The surface of HicB, a pilus assembly protein from Acetobacter, poses a mixed chemical problem. A helix displays greasy isoleucine and methionine side chains, while aspartates and glutamates lie close by. A binder has to cover the nonpolar patch without stranding those negative charges away from water or a polar partner.

Target sequence: MAQQTNGRYVVGSLSCDDAITGFWGETLDDGRYLPRRFDSENEANAAIREMADKTLEAYHRGNMASPSSVDDFTVADASSPIIATMLEETFPDLVQDAPSPTENHPTP

Starting nanobody sequence: QVQLVESGGGLVQAGGSLRLSCAASGFTFSRYFMGWYRQAPGKQRELVAAIILNYPPHYADFVKGRFTISRGNAKNTVYLQMNSLSVEDTAVYYCATVSARRPGGPAGTYWGQGTQVTVSS

In silico complex, binder last:
């Protein structure tokens, strides 16, 4: 599977009043924590459905108190200046190309 | 139906001040991203200031303490207080938000029509 760090779309987590409160992220092999990226809305929605299905299975097995629903998430277009601003504020590693190849910086 | 209406722009002398307002309707305002952006002729739209959730306000580097973004209590209004204005601040200023009202679809991004700020030397 291609690395999920260069697609146009991201997934946002929603509050009960449908405000975006955060985004799905991923820690890369080099230690950077970046937003998960998807090449299309369909791929992002499929990932949301997969998450909801997995948490429902965990709930039924008694491994989780409350499953996530597809309604807890939204697709967002990272090419929008508004979404780009939110991503830059919530992922400090995003505003730099990469940490130095000889150093491993913890995120703040 | 999300609507954003900016006001408070105008002509001001360098060194002067303006207070911009953004009235929001169609949603409950308290947890939403609200941002001010600006666009000068021939330039790309750029962030000025933003309120993100309960985080401290964020400001672009060029603001250098001259501008303050704030949220009106019990009003769906965001303000931008602009002090020590210079000719480089001349631009159309836009208010912006994001809202997710439909499952499965991408979150909608919304812009006002803008308010002109012109700083004369």
């Amino acid at each position: 599977m291609a690395q999920q760090t260069n697609g146009r779309y991201v997934v946002g987590s929603l509050s009960c009043d449908d405000a975006i409160t955060g985004f799905w992220g991923e820690t890369l092999d080099d230690g950077r924590y970046l937003p998960r990226r998807f090449d299309s809305e369909n791929e992002a929605n499929a990932a949301i459905r997969e998450m909801a299905d997995k948490t429902l299975e965990a709930y039924h097995r008694g491994n989780m108190a409350s499953p996530s629903s597809v309604d807890d998430f939204t697709v967002a277009d990272a090419s929008s200046p508004i979404i780009a601003t939110m991503l830059e504020e919530t992922f400090p590693d995003l505003v730099q190309d990469a940490p130095s190849p000889t150093e491993n910086h913890p995120t703040p | 139906q999300v609507q954003l209406v900016e006001s408070g722009g105008g002509l001001v002398q360098a060194g002067g001040s303006l207070r911009l307002s953004c009235a929001a309707s169609g949603f409950t305002f308290s947890r939403y991203f609200m941002g001010w952006y600006r666009q000068a002729p021939g330039k790309q739209r750029e962030l000025v200031a933003a309120i993100i959730l309960n985080y401290p306000p964020h400001y672009a580097d060029f603001v250098k303490g001259r501008f303050t973004i704030s949220r009106g209590n019990a009003k769906n209004t965001v303000y931008l207080q602009m002090n020590s204005l210079s000719v480089e601040d001349t631009a159309v200023y836009y208010c912006a938000t994001v809202s997710a009202r439909r499952p499965g679809g991408p979150a909608g991004t919304y812009w006002g029509q803008g308010t002109q700020v012109t700083v004369s030397s």

Every complex described here is modeled, so structures and outcomes alike are predictions, not measurements. Mutations always refer to the nanobody, which is numbered sequentially rather than by an antibody scheme. Each variant is built on and compared with the working design, the best so far.

## Design 1: V98I and G105I

In CDR3, V98 nestles among target I20, I82, I83 and M86, while the G105 backbone hydrogen-bonds to target T74. The binder is altered by V98I and G105I, and its predicted grip loosens. No reliable pose emerges. Added bulk may crowd either site, and both mutations are dropped.

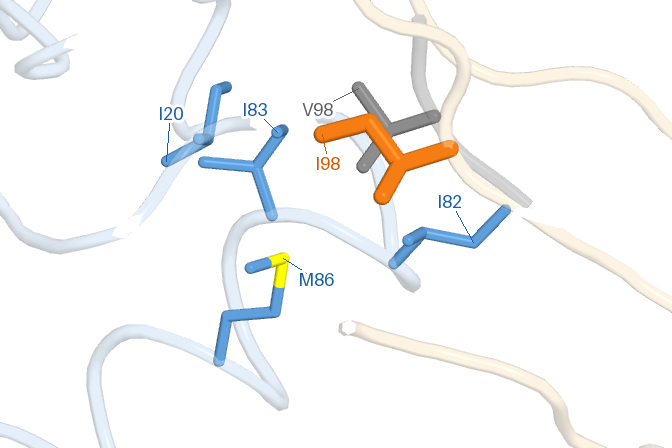
V98I is shown with the old side chain in gray, the new one in orange, and target I20, I82, I83 and M86 in blue. These views use one predicted model apiece and draw its polar contacts as dashes; the description keeps to bonds found in a majority of the models.

## Design 2: G105M and P106K

Next to G105 and its bond to target T74, binder P106 rests against target E41. The binder bearing G105M and P106K is predicted to stick less well than the working design. Its placement is uncertain, but replacing glycine and proline together could disturb the loop's shape.

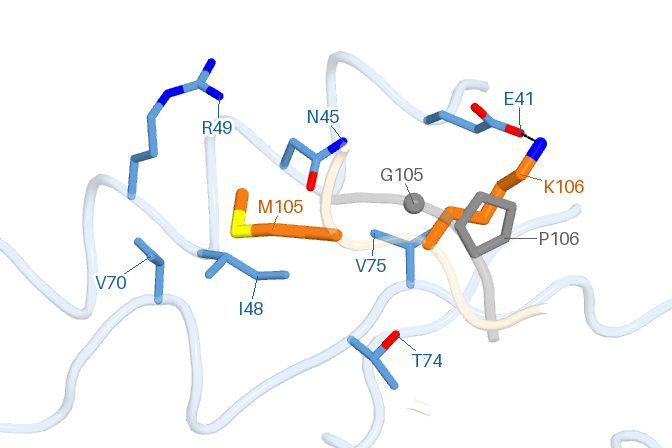
G105M and P106K appear with target residues including E41, T74 and V75.

## Design 3: F33S

F33 in CDR1 covers I82, T85 and M86 on the target helix. The modeled complex with the F33S variant holds less tightly than the working design. There is no dependable pose, though small, polar serine presumably cannot replace the ring's nonpolar surface.

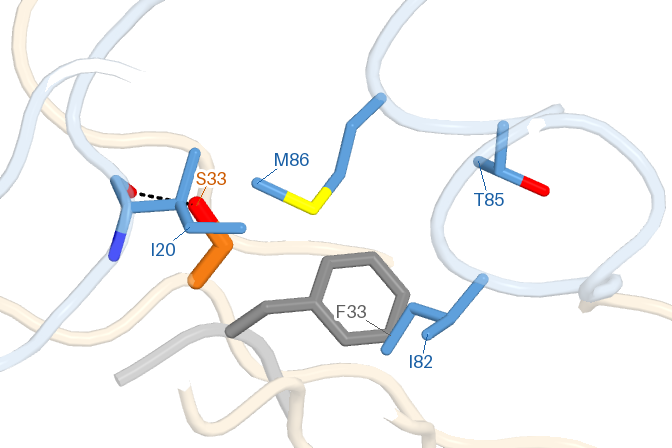
F33S is shown beside target I20, I82, T85 and M86.

## Design 4: T97K and Y110F

CDR3 residues T97 and Y110 only graze target I82. T97K and Y110F, placed in the working design, shift predicted binding sharply for the worse. The binder cannot be placed reliably, and such faint original contacts do not explain the loss.

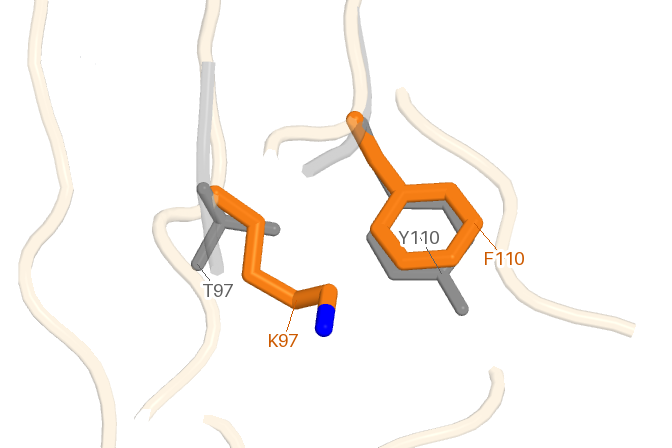
T97K and Y110F are laid onto the working design's pose, with no target residue close enough to draw.

## Design 5: A96Y

At the base of CDR3, A96 touches target I82. Modeling suggests that, upon A96Y, the binder loses much of its affinity. No convincing pose results, but a spot that suits a methyl group probably has no room for tyrosine.

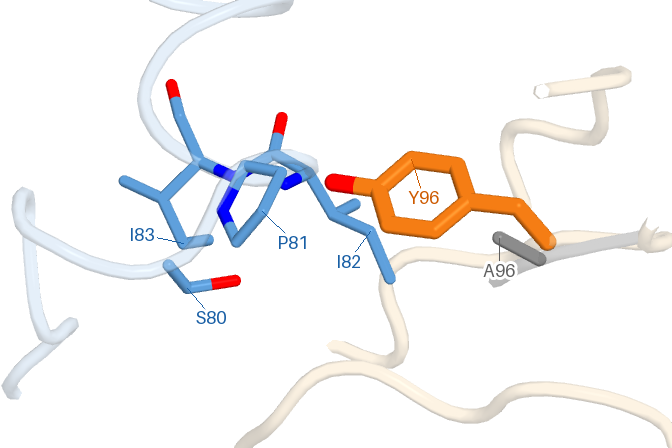
A96Y is laid onto the working design's pose near target S80, P81, I82 and I83.

## Design 6: F33L

The binder is altered by F33L, which swaps the ring over target I82, T85 and M86 for a branched side chain. Its predicted grip weakens. Although the pose is unresolved, nonpolar character alone seems insufficient here.

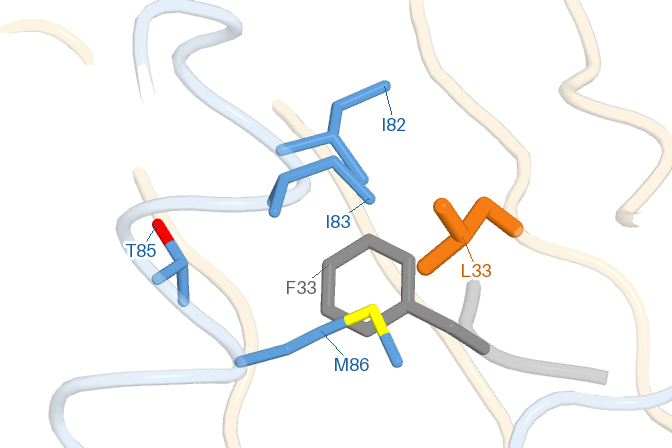
F33L appears with target I82, I83, T85 and M86.

## Design 7: P103H

P103 in CDR3 leans on target D71. The binder bearing P103H is expected to stick less well, so the starting sequence remains the working design. Proline's rigidity may help shape the loop, but no trustworthy pose supports that inference.

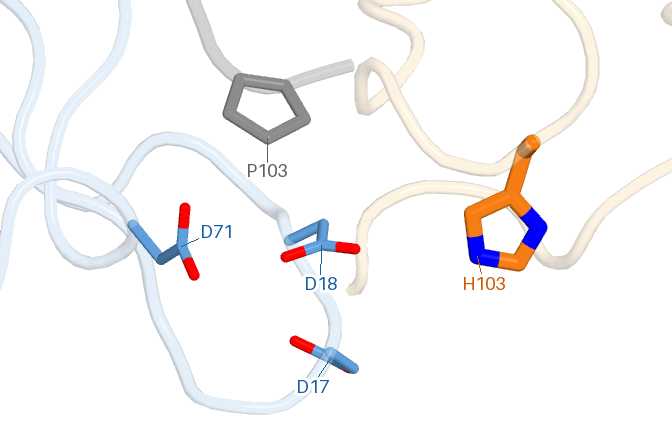
P103H is laid onto the working design's pose near target D17, D18 and D71.

## Design 8: H58K

H58 in CDR2 touches and hydrogen-bonds to target E89. The modeled complex with the H58K variant holds far more tightly than the working design, and the mutation is kept.

K58 forms a salt bridge with target E89 and lies against target T85. Lysine is longer than histidine and more reliably positive, which likely suits this acidic stretch. Elsewhere, binder Y32, Y55 and R102 gain contacts, while A100 and G105 lose theirs with target T74.

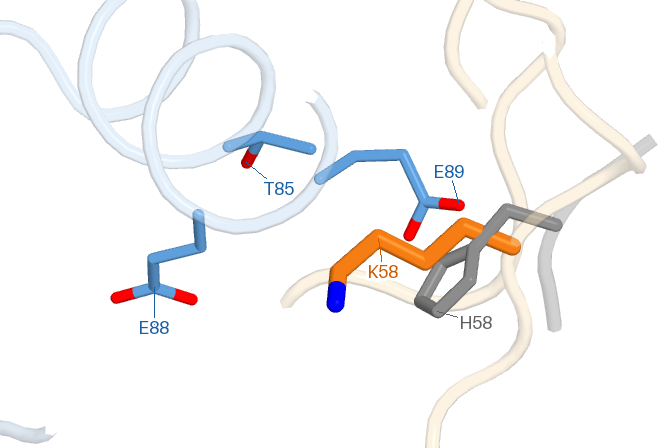
H58K is shown with target T85, E88 and E89.

## Design 9: I52F and P106L

I52 in CDR2 contacts target E89, and P106 now meets target E41 and V75. I52F and P106L, placed in the working design, shift predicted binding favorably, and both are carried forward.

F52 settles on target M86 and T90, while L106 keeps proline's partners and adds target Y9, A76 and D77. Binder K58 moves its salt bridge to target E88, G105 regains its hydrogen bond, and R102 lets go of target D71. Broader packing probably helps, though neither mutation can be credited alone.

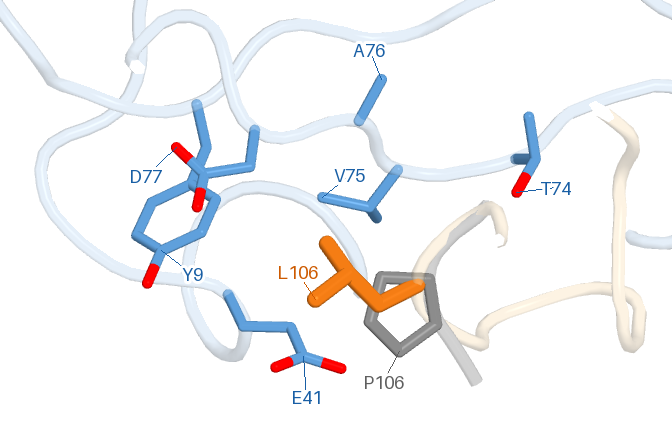
P106L appears with target Y9, E41, T74, V75, A76 and D77.

## Design 10: K58V and T97I

K58 lies along target T85 and E89 and pairs with E88, while T97 brushes target I82. Modeling suggests that, upon K58V and T97I, the binder loses a great deal of affinity. The pose is uncertain. Valine cannot form the salt bridge, but T97I may also contribute.

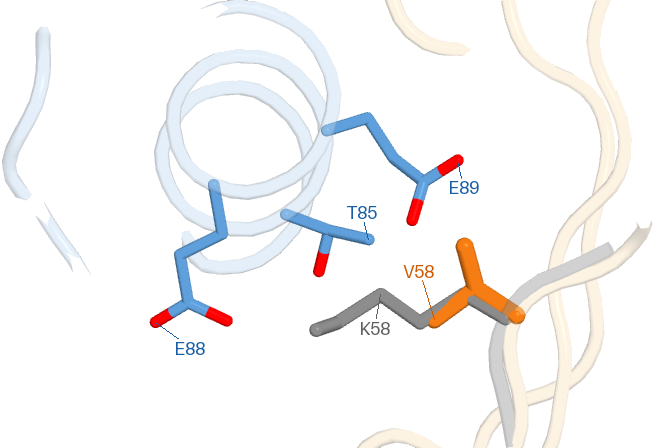
K58V is laid onto the working design's pose beside target T85, E88 and E89.

## Design 11: F33L

F33 still covers target I82, T85 and M86. The updated binder is altered by F33L, and its predicted grip again loosens. L33 retains only target M86, while binder G105 and W111 lose contacts with target T74 and P81, respectively. Leucine appears too small to span the patch.

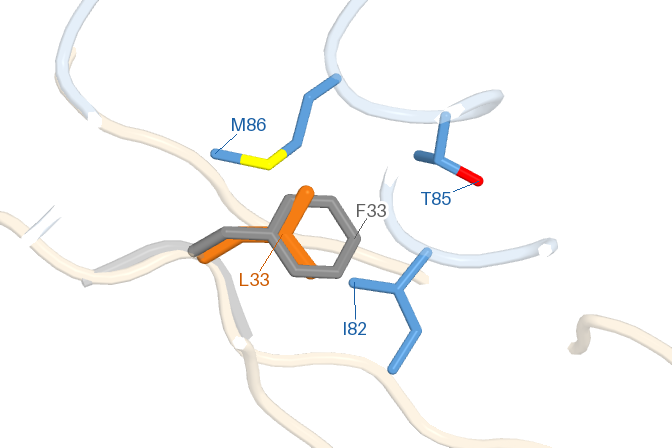
F33L is shown against target I82, T85 and M86.

## Design 12: F29V and T109D

F29 in CDR1 has no lasting target contact, and T109 in CDR3 touches target I82. The binder bearing F29V and T109D is predicted to stick better and becomes the working design.

D109 stays against target I82 and adds a hydrogen bond to S80, while V29 remains unengaged. A carboxylate is a good acceptor for this serine at the start of the helix. That may explain the gain, although the mutations are not tested separately.

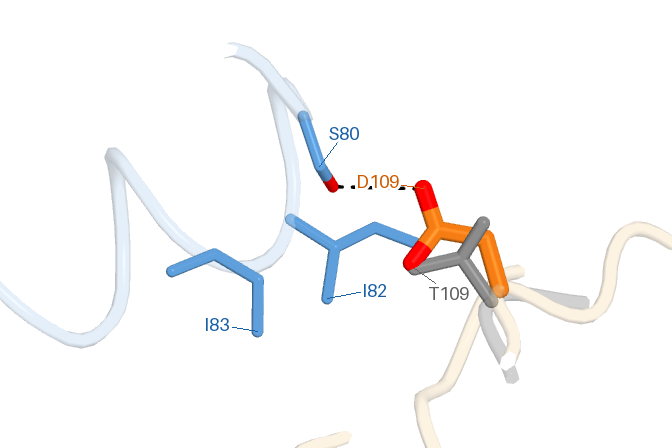
T109D appears with target S80, I82 and I83.

## Design 13: R31N and P103G

R31 in CDR1 forms a salt bridge with target D17, and P103 no longer has a steady partner. The modeled complex with the R31N and P103G variant holds about as tightly as the working design, which is retained. N31 hydrogen-bonds to target D17 and G103 makes no lasting contact, so a neutral polar partner may suffice at position 31.

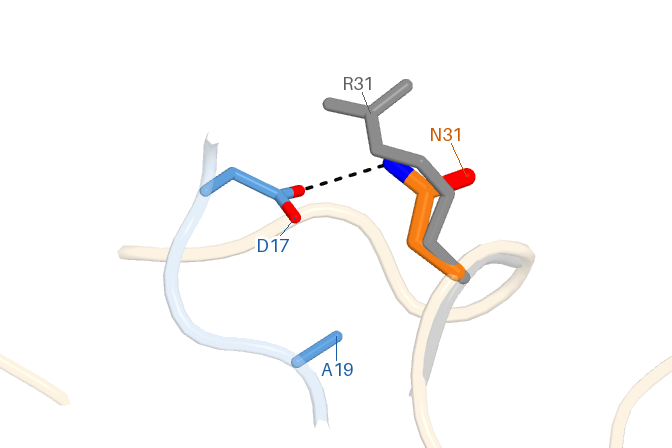
R31N is shown near target D17 and A19.

## Design 14: T97Y and D109T

T97 skims target I82, while D109 touches it and bonds to target S80. T97Y and D109T, placed in the working design, shift predicted binding very unfavorably.

T109 keeps the packing without the hydrogen bond, and Y97 finds no steady partner. Binder Y37 and F52 also lose target P81 and T21, respectively, although S99 gains a bond to target D18. The damage seems to spread beyond the mutated positions.

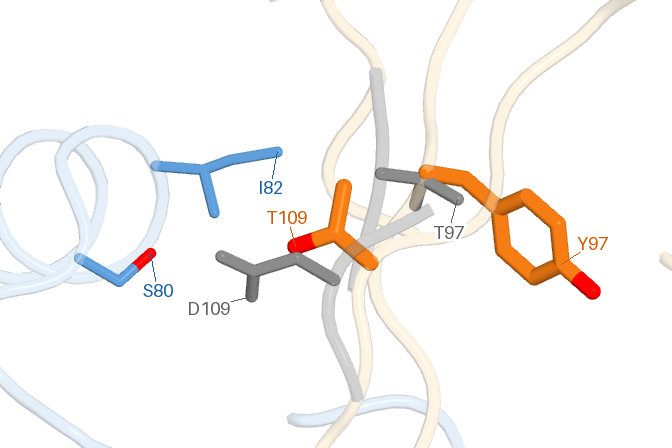
D109T and T97Y appear with target S80 and I82.

## Design 15: F33Y and D109T

F33 sits on the target helix, and D109 bonds to target S80. Modeling suggests that, upon F33Y and D109T, the binder loses affinity.

Y33 still covers target I82, T85 and M86, but T109 lacks the hydrogen bond, and binder Y37, F52 and W111 lose some packing. The missing bond is a plausible cause, though tyrosine's hydroxyl may carry its own cost.

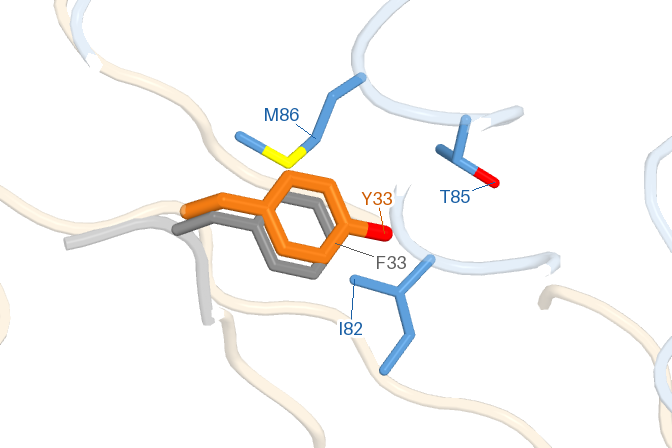
F33Y is shown with target I82, T85 and M86.

## Design 16: A107F

A107 in CDR3 pairs backbone to backbone with V75 on a target strand. The binder is altered by A107F, and its predicted grip loosens greatly. That hydrogen bond disappears, binder L106 loses target Y9 and E41, and F52 loses target T21. The bulky ring probably keeps the loop from lying against the strand.

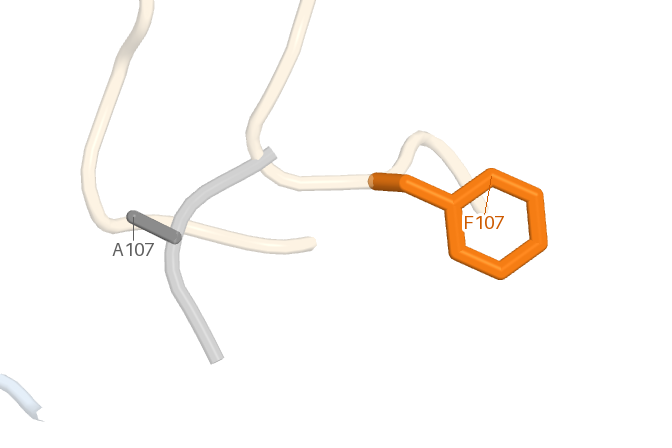
A107F is shown with the old binder laid onto the new pose and no target residue close enough to draw.

## Design 17: F52H and K58A

F52 contacts target T21, M86 and T90, while K58 touches target T85 and E89 and pairs with E88. The modeled complex with the F52H and K58A variant holds far less tightly than the working design.

The pose shifts, leaving H52 grazing target I20 and M86, and A58 scarcely reaching target E89. Binder L53 and Y55 also lose contacts. Giving up nonpolar packing and charge together likely unseats CDR2.

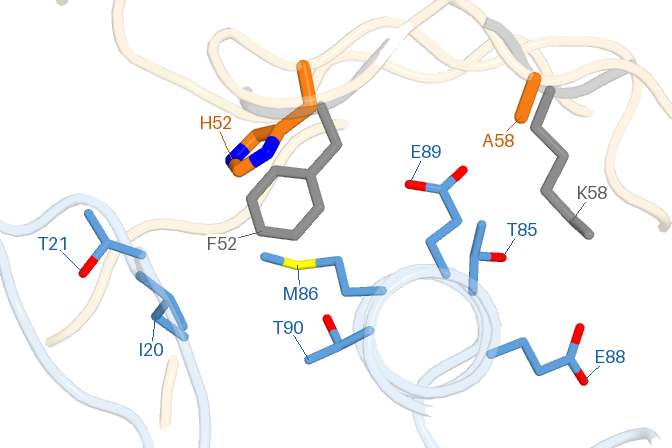
F52H and K58A appear with target residues including T21, M86, E88, E89 and T90.

## What the predictions favor

Design 12 ranks best overall. It carries F29V, I52F, H58K, P106L and T109D, has a confidently modeled interface, and is predicted to bind far better than the start.

Final sequence: QVQLVESGGGLVQAGGSLRLSCAASGFTVSRYFMGWYRQAPGKQRELVAAIFLNYPPKYADFVKGRFTISRGNAKNTVYLQMNSLSVEDTAVYYCATVSARRPGGLAGDYWGQGTQVTVSS

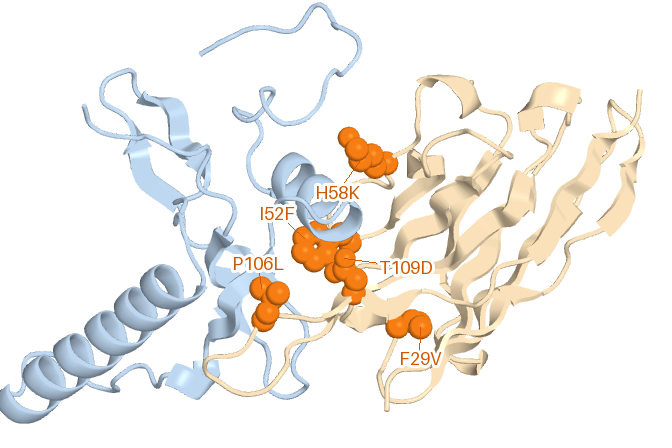
The final complex shows the target in pale blue and the binder in pale orange, with side chains that differ from the start as orange spheres.

The predictions favor a closely fitted nonpolar core over target P81, I82 and M86, built from binder F33, Y37, A96, V98 and W111. Phenylalanine at 52 and leucine at 106 extend that packing. Around it, they favor matched polar partners: lysine at 58 for target E88 and E89, probably aspartate at 109 for target S80, and a hydrogen-bond donor at 31 for target D17.

They disfavor shrinking F33 or replacing the alanines at 96 and 107 with aromatic rings. Variants that replace binder T97, G105 or K58 also fare worse, though always alongside a second mutation, so those warnings are less certain.